Swapping residues in a nanobody against FliW

The target is flagellar assembly factor FliW from Bacillota: MIVETRRFGSLEIEEKDIIFIVGGMLGFEDKNKYILLDHDQETPFKWLQSIQDPELAFVVMEPFIFYPDYEFDLPEEDVRVLGLAKPEQARVFTVLVVPEDVKKITANLKAPIVINLSNKKGKQVILTDDRYPVKYPLFQAEQGQGGL

The starting nanobody, numbered sequentially along its chain: QVQLQESGGGLVQPGGSLRLSCAASGFTFSLYDMSWVRQAPGEGREWVSYISYDGKRIYYADSVKGRFTIARDNVKNTLYLLMDSLKSDDTAVYYCARNGFYMGRNPKPNNIDVWGQGTQVTVSS

Structure prediction before any mutation:
């Protein structure tokens, strides 16, 4: 099928690659169908692009790359909604906010996106753990990770 | 409703053996790692053993290693603890426990989100 996007123009995608985000993304609950696109080959960034709104996309990244100890328990309700049969089916992404000054890029660790790769169902889950802020700085002075 | 019901506790002589069982209901048992935790009189809870959802990873507390065996039957939705060479120090209430559905790289065997009612094990001299 053909999907229009502002950033990538017309894309040919397969229906099996469409991710259904149960309940939509926070602030955009009326859009629930997305595709994951590589940002480029050299970075861990991906675009979560709406197929329902060409202007709507989120920059996402697996949190374990910049926060190796990132962890949470998935509530049983969410396990059922996502149709998980094995823990290995699940992948975790966090939404990035990318300002003009890339040193100020942040990740939303409080509301990760969990995606079941087998059935392409996803959900943005709100964590109750006080360790995880909505705006976690990716580039702190002591880290020195300029190559992202 | 998630339920964990232990059975098989009782009074046993030192050096004896006992098998605990835990019947699980109200959730998909084969998705969750499981643990046994014990509490001796007047003490805090002590993690005893852990088994992953697929049975492939098993850990024991040093105090029970070599004497206790954890097992699970995902067809019968049952967790087991086989206790051999029992000592008076093993006297405790034993809890069947469900570990949380963990998302992360470093699973923690003592991360518990559901507790059973407990079964008493008494090792008398």
């Amino acid at each position: 099928m053909i999907v229009e996007t502002r950033r990538f123009g017309s894309l040919e995608i397969e229906e099996k690659d469409i991710i259904f985000i149960v309940g939509g993304m926070l602030g955009f609950e009326d859009k629930n169908k997305y595709i994951l696109l590589d940002h480029d080959q050299e970075t861990p960034f991906k675009w979560l692009q709406s197929i329902q709104d060409p202007e709507l996309a989120f920059v996402v990244m697996e949190p374990f790359i910049f926060y190796p100890d990132y962890e949470f328990d998935l509530p049983e309700e969410d396990v059922r909604v996502l149709g998980l049969a094995k823990p290995e089916q699940a992948r975790v992404f966090t939404v990035l906010v990318v300002p003009e000054d890339v040193k100020k890029i942040t990740a939303n660790l409080k509301a990760p996106i969990v995606i079941n790769l087998s059935n392409k169902k996803g959900k943005q889950v709100i964590l109750t753990d006080d360790r995880y802020p909505v705006k976690y700085p990716l580039f702190q002075a002591e880290q020195g990770q300029g190559g992202l | 409703q998630v339920q964990l019901q232990e059975s098989g506790g009782g009074l046993v002589q030192p050096g004896g053996s006992l098998r605990l069982s835990c019947a699980a209901s109200g959730f998909t048992f084969s998705l969750y790692d499981m643990s046994w935790v014990r509490q001796a009189p007047g003490e805090g809870r002590e993690w005893v053993s852990y088994i992953s959802y697929d049975g492939k990873r098993i850990y024991y507390a040093d105090s029970v290693k070599g004497r206790f065996t954890i097992a699970r039957d995902n067809v019968k939705n049952t967790l087991y603890l086989l206790m051999d060479s029992l000592k008076s120090d093993d006297t405790a209430v034993y809890y069947c426990a469900r570990n949380g559905f963990y998302m992360g790289r470093n699973p923690k065997p003592n991360n518990i989100d559901v507790w059973g009612q407990g079964t008493q094990v008494t090792v008398s001299s």

All structures and binding outcomes here are computational estimates, and none has been measured.

Nanobody Met103, in the CDR3 loop, pairs its backbone with FliW's Phe72 and rests against Phe72 and Ala90. What does Met103Asn do?

Prediction: Inferior by the score, so the starting design remains the template, the best design so far. No reliable binding pose emerges. A short, polar amide probably suits this greasy patch poorly.

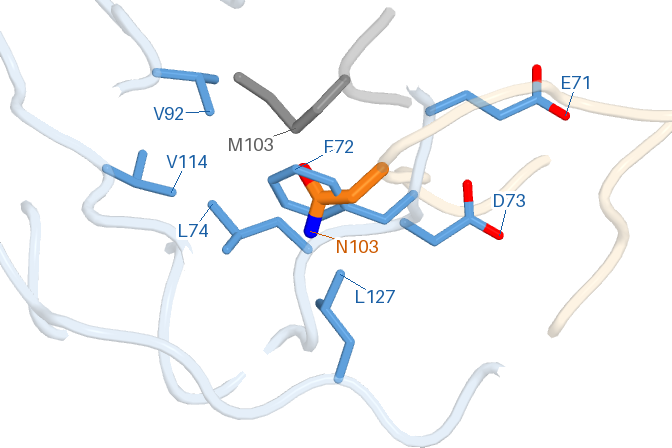
Met103Asn overlaid on the template's pose, with the old side chain gray, the new one orange and FliW residues, including Phe72 and Leu74, blue. These views use one predicted model apiece and draw its polar contacts as dashes; the text follows the consensus of the predictions, so the two can differ.

In CDR1, Tyr32 only grazes FliW's Glu76 and Val79. How does Tyr32Pro fare?

Prediction: The swap is damaging and is dropped. The complex becomes uncertain, perhaps because proline distorts the loop's backbone.

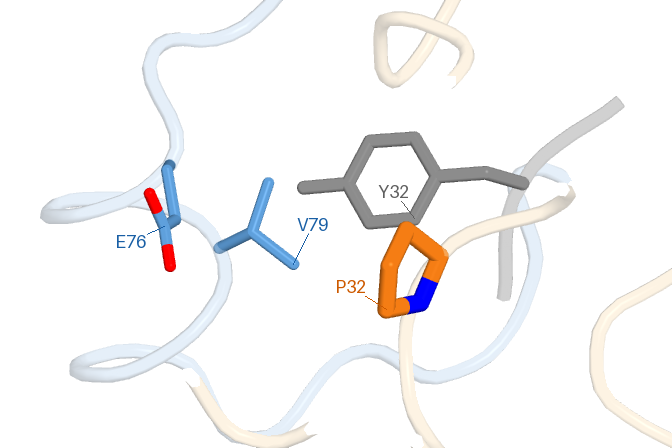
Tyr32Pro beside FliW's Glu76 and Val79.

Nanobody Leu31 lies against FliW's Leu84 and Ala85, Gly104 skims its Phe64, Tyr70 and Glu71, and Lys108 forms a salt bridge with that glutamate. What about Leu31Ile, Gly104Asn and Lys108His together?

Prediction: Computed affinity is lower, and the template stays. No dependable pose is available to explain why, though losing lysine's charge or glycine's flexibility could matter.

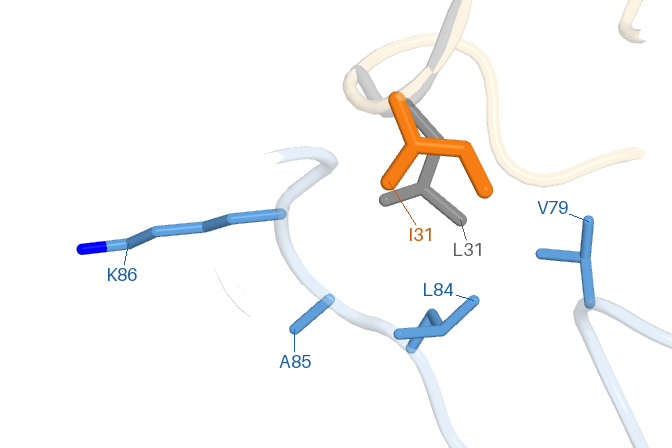
Leu31Ile overlaid on the template's pose, near FliW's Leu84 and Ala85.

In CDR3, Arg98 pairs with FliW's Glu76, Gly100 brushes its Asp73, and Tyr102 leans on and hydrogen-bonds to its Glu71. What follows from Arg98Tyr, Gly100Tyr and Tyr102His?

Prediction: This round is inferior by the score and is discarded. The nanobody cannot be placed reliably. Removing a positive charge and adding bulk beside these acidic residues may both contribute.

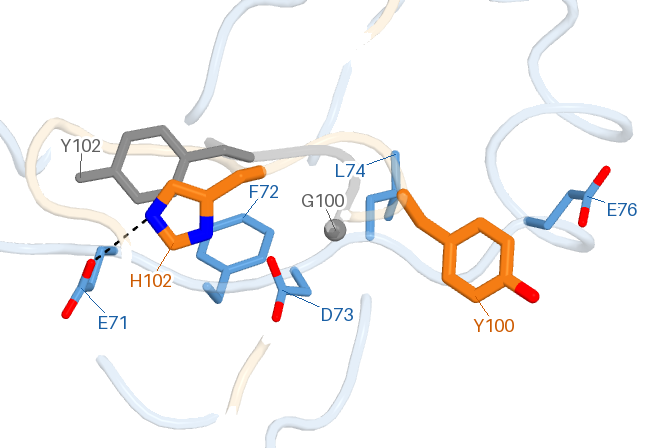
Tyr102His and Gly100Tyr with FliW's Glu71, Asp73 and Glu76.

CDR2's Tyr53 sits against FliW's Pro87 and hydrogen-bonds to its Glu88. What happens with Tyr53Trp?

Prediction: The swap is advantageous and enters the template. The hydrogen bond goes, but Trp53 spreads across FliW's Lys86, Pro87 and Glu88. The broader ring's extra packing probably outweighs the lost bond.

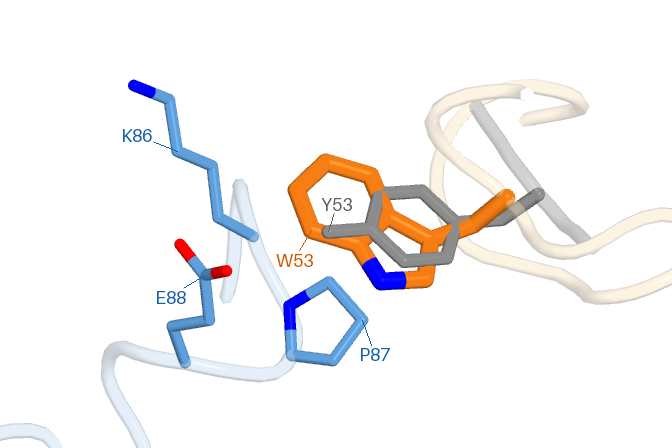
Tyr53Trp with FliW's Lys86, Pro87 and Glu88.

Nanobody Phe27 and Tyr32 lightly touch FliW's Glu76, with Tyr32 also brushing its Val79, while Arg105 now rests on its Pro68. How do Phe27Leu, Tyr32Ala and Arg105Phe compare?

Prediction: Expected affinity is far lower, so none is kept. The pose is unresolved. The two lost aromatic rings may support CDR1's shape, but their effect cannot be separated from losing the arginine.

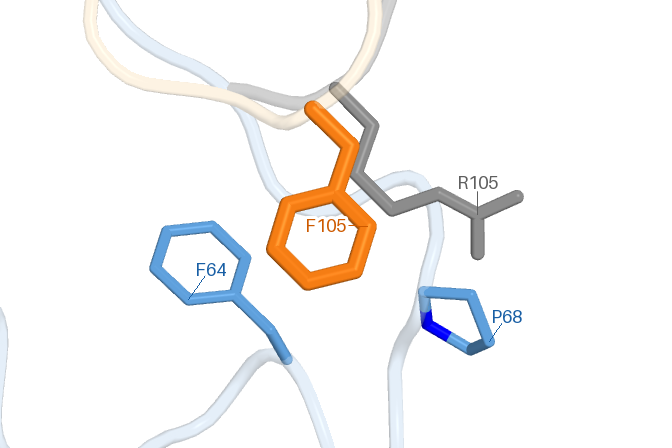
Arg105Phe near FliW's Phe64 and Pro68.

CDR3's Phe101 pairs its backbone with FliW's Leu74 and nestles among Leu74, Val79, Leu84 and Pro87. What does Phe101Leu change?

Prediction: Superior by the score, and carried forward. Leu101 keeps the backbone bond and its contacts with Leu74 and Pro87. Nanobody Leu31 now reaches Pro87, Tyr32 hydrogen-bonds to FliW's Glu76, and Asp54 is no longer close to the target's like-charged Glu88. The smaller side chain may let the neighboring loops settle more comfortably.

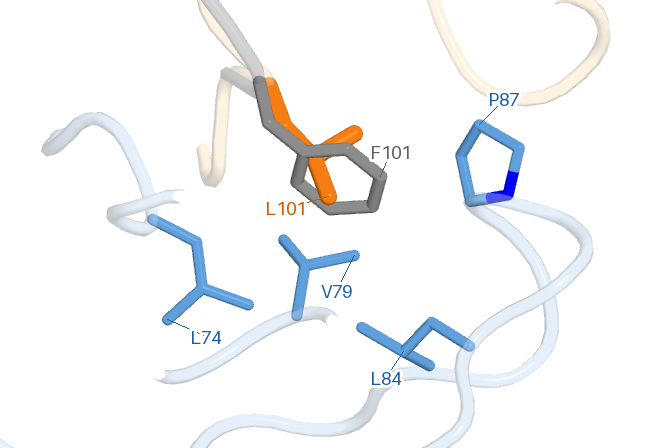
Phe101Leu among FliW's Leu74, Val79, Leu84 and Pro87.

Nanobody Phe27 grazes FliW's Glu76, Tyr102 and Asn106 hydrogen-bond to its Glu71 and Asp69 respectively, and Met103 contacts its Phe72, Ala90 and Val92. What comes of Phe27Tyr, Tyr102Arg, Met103Leu and Asn106His?

Prediction: Modelled affinity is higher, and all four join the template. Arg102 forms salt bridges with FliW's Glu71 and Asp73. Leu103 keeps the backbone bond and fits against its Phe72, Leu74, Ala90 and Val114, while Tyr27 and His106 make only glancing contact. Charge matching and hydrophobic fit are plausible reasons, though no swap is isolated.

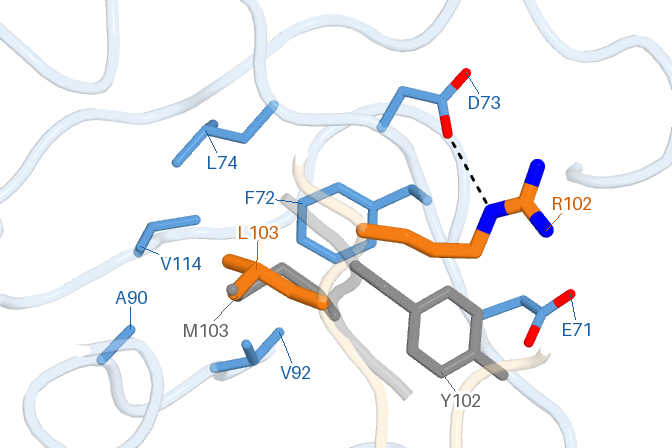
Met103Leu and Tyr102Arg with FliW's Glu71, Phe72, Asp73 and Val114.

Nanobody Trp53 covers FliW's Lys86 through Glu88, Arg98 pairs with its Glu76, Arg102 bridges its Glu71 and Asp73, and Asn110 hydrogen-bonds to that aspartate. What about Trp53Val, Arg98His, Arg102Asn and Asn110Tyr?

Prediction: The set is damaging, leaving the template unchanged. Val53 reaches only Pro87, His98 and Tyr110 make no lasting contact, and Asn102 offers hydrogen bonds in place of salt bridges. Reduced packing and weaker charge pairing probably add up, despite a regained bridge from nanobody Lys108 to Glu71.

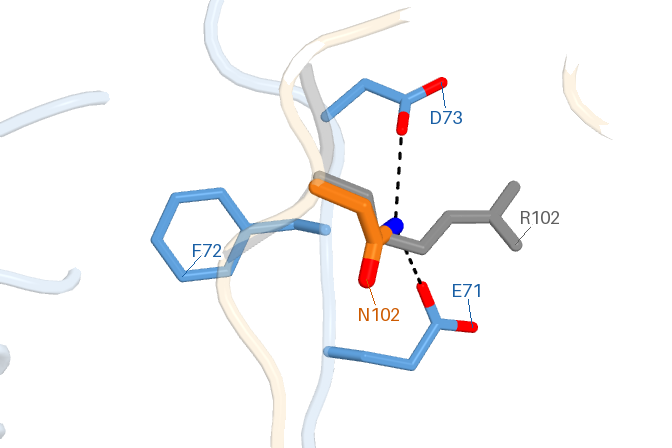
Arg102Asn beside FliW's Glu71, Phe72 and Asp73.

Nanobody Leu101 and Leu103 hold FliW's Leu74 and Phe72 through backbone bonds and packing, and Asn110 bonds to its Asp73. Where do Leu101Phe, Leu103Glu and Asn110Gly lead?

Prediction: Far inferior by the score, and set aside. No convincing pose appears. A likely culprit is Glu103, since burying a charge among hydrophobic residues is costly, although phenylalanine at 101 also trails leucine when compared alone.

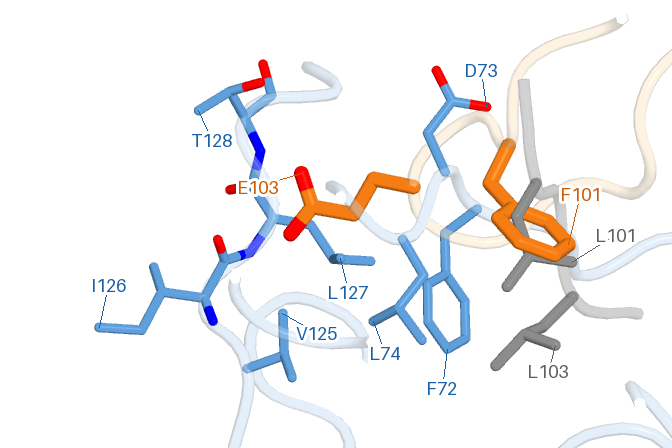
Leu101Phe and Leu103Glu overlaid on the template's pose, near FliW's Phe72, Leu74 and Leu127.

Nanobody Tyr27 brushes FliW's Glu76, Arg98 and Arg102 pair with its Glu76, Glu71 and Asp73, and Leu101 meets its Leu74. What do Tyr27Leu, Arg98Asp, Leu101Ile and Arg102Glu do?

Prediction: Computed affinity is much lower, and the template stands. The binding geometry is uncertain, but turning two arginines into acids probably replaces attraction with repulsion.

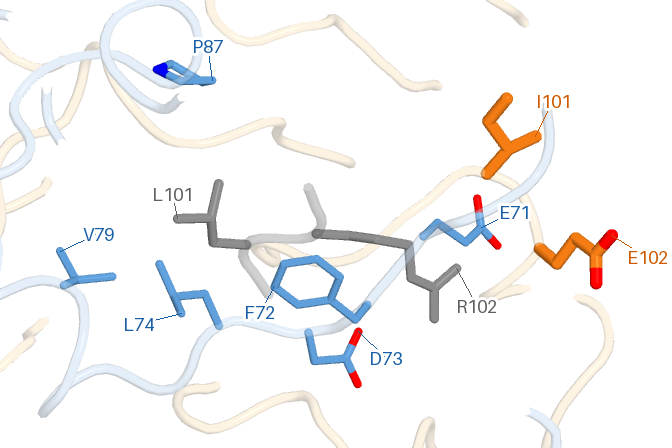
Arg102Glu and Leu101Ile overlaid on the template's pose, near FliW's Glu71, Asp73 and Leu74.

Nanobody Tyr32 and Arg98 both engage FliW's Glu76, Arg105 lies on its Phe64, and Pro107 skims its Glu71. How do Tyr32Asn, Arg98Lys, Arg105Met and Pro107His fare?

Prediction: Together they are severely damaging and are left behind. No trustworthy pose results, even with a positive charge retained at 98. Changing both partners of Glu76, or removing a loop-stiffening proline, could be responsible.

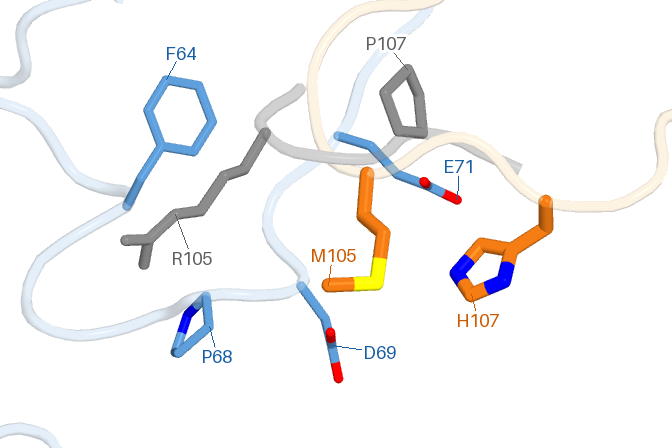
Arg105Met and Pro107His overlaid on the template's pose, near FliW's Phe64 and Glu71.

In CDR1, Thr28 touches FliW's Ala85 and Ser30 bonds to that residue's backbone, while CDR3's Leu101 and Leu103 sit against the target's Leu74 and Phe72. What happens with Thr28Met, Ser30Trp, Leu101Val and Leu103Val?

Prediction: The template is far superior by the score and is retained. The variant's placement is unclear. Valines may be too short for the hydrophobic patch, and the larger CDR1 residues may crowd Ala85.

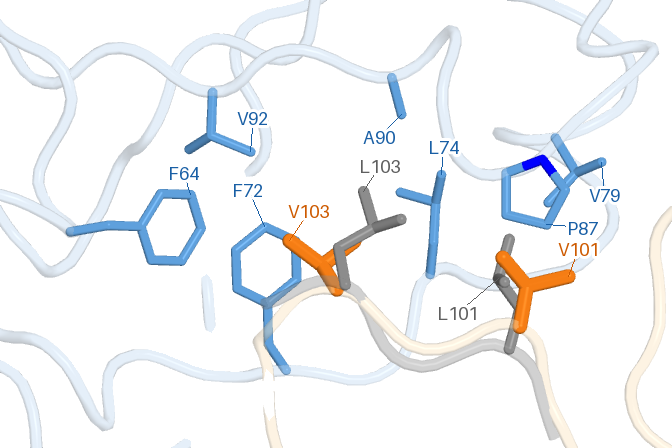
Leu103Val and Leu101Val with FliW's Phe72, Leu74, Val79 and Ala90.

Nanobody Trp53 spans FliW's Lys86 through Glu88, Leu101 meets its Leu74, Arg102 bridges its Glu71 and Asp73, and His106 grazes Glu71. What if Trp53Tyr, Leu101Phe, Arg102Tyr and His106Asn restore the starting residues?

Prediction: Expected affinity is far lower, so the reversions are dropped. All four recover their original contacts, but Arg102's salt bridges, the wider tryptophan footprint and several CDR1 contacts disappear. The restored hydrogen bonds apparently cannot compensate.

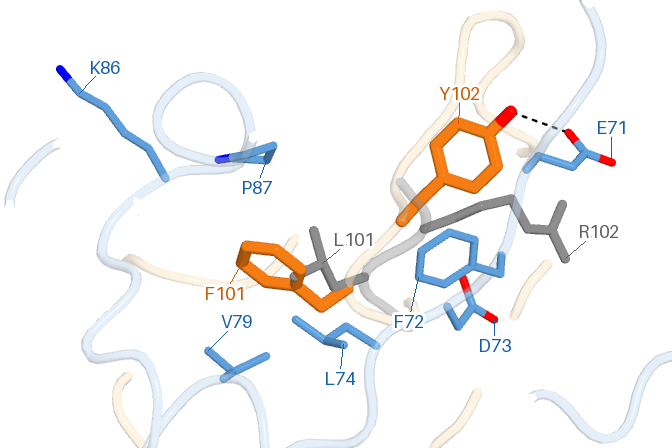
Leu101Phe and Arg102Tyr with FliW's Glu71, Asp73, Leu74 and Val79.

Nanobody Leu31 contacts FliW's Val79 and Leu84 through Pro87, Gly100 has no consistent partner, and Arg105 rests on the target's Phe64. What follows from Leu31Ile, Gly100Pro and Arg105Pro?

Prediction: The combination is advantageous and becomes the template. Ile31 retains FliW's Leu84, Ala85 and Pro87, while Pro100 meets its Asp73 and Pro105 its Asp69. Nanobody Leu101 gains contact with Val79, although Arg102 now lies near FliW's like-charged Arg131. The prolines may hold CDR3 in a suitable shape, but no single swap can take the credit.

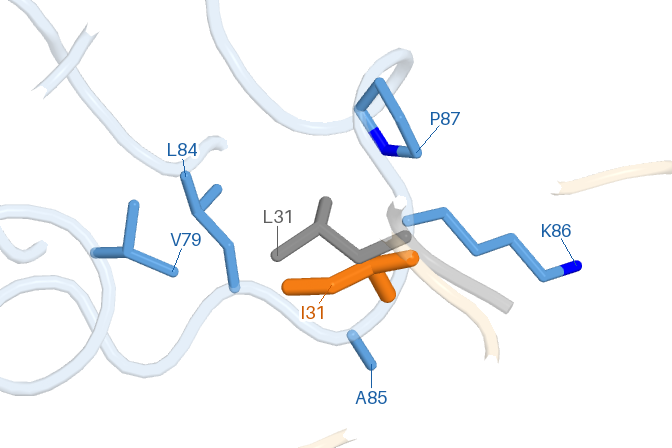
Leu31Ile beside FliW's Leu84, Ala85 and Pro87.

That design is the overall best, with far higher predicted affinity than the start and a moderately confident modelled interface: QVQLQESGGGLVQPGGSLRLSCAASGYTFSIYDMSWVRQAPGEGREWVSYISWDGKRIYYADSVKGRFTIARDNVKNTLYLLMDSLKSDDTAVYYCARNPLRLGPHPKPNNIDVWGQGTQVTVSS

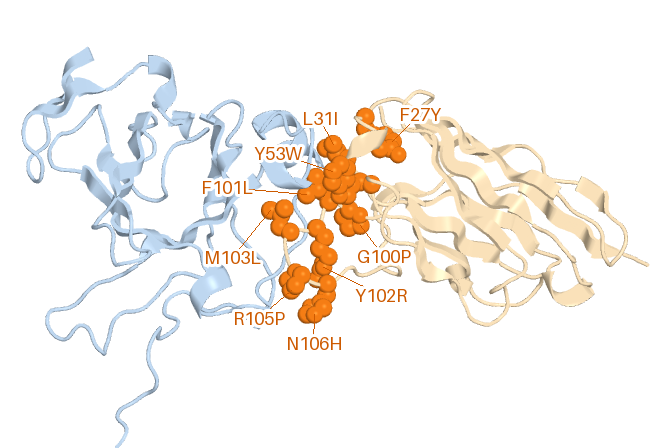
The whole final complex, with FliW pale blue, the nanobody pale orange and side chains that differ from the start as orange spheres.

So what does FliW want from a binder? The predictions favor a CDR3 that pairs its backbone with the target's Phe72 and Leu74, with leucines at 101 and 103 covering the nearby hydrophobic surface. They favor positive partners for FliW's acids: Arg98 for Glu76, Arg102 for Glu71 and Asp73, and Lys108 for Glu71. Around this core, the best design lays a broad Trp53 ring over FliW's Pro87 and Glu88, sets aliphatic Ile31 against its Leu84 and Ala85, hydrogen-bonds Tyr32 to its Glu76, and accommodates prolines at 100 and 105.

On the nanobody, the predictions argue against asparagine at 103 and proline at 32. Less directly, because these swaps come in groups, they also discourage a charge at 103, shrinking the two leucines to valine, and replacing the arginines at 98 and 102, especially with acids.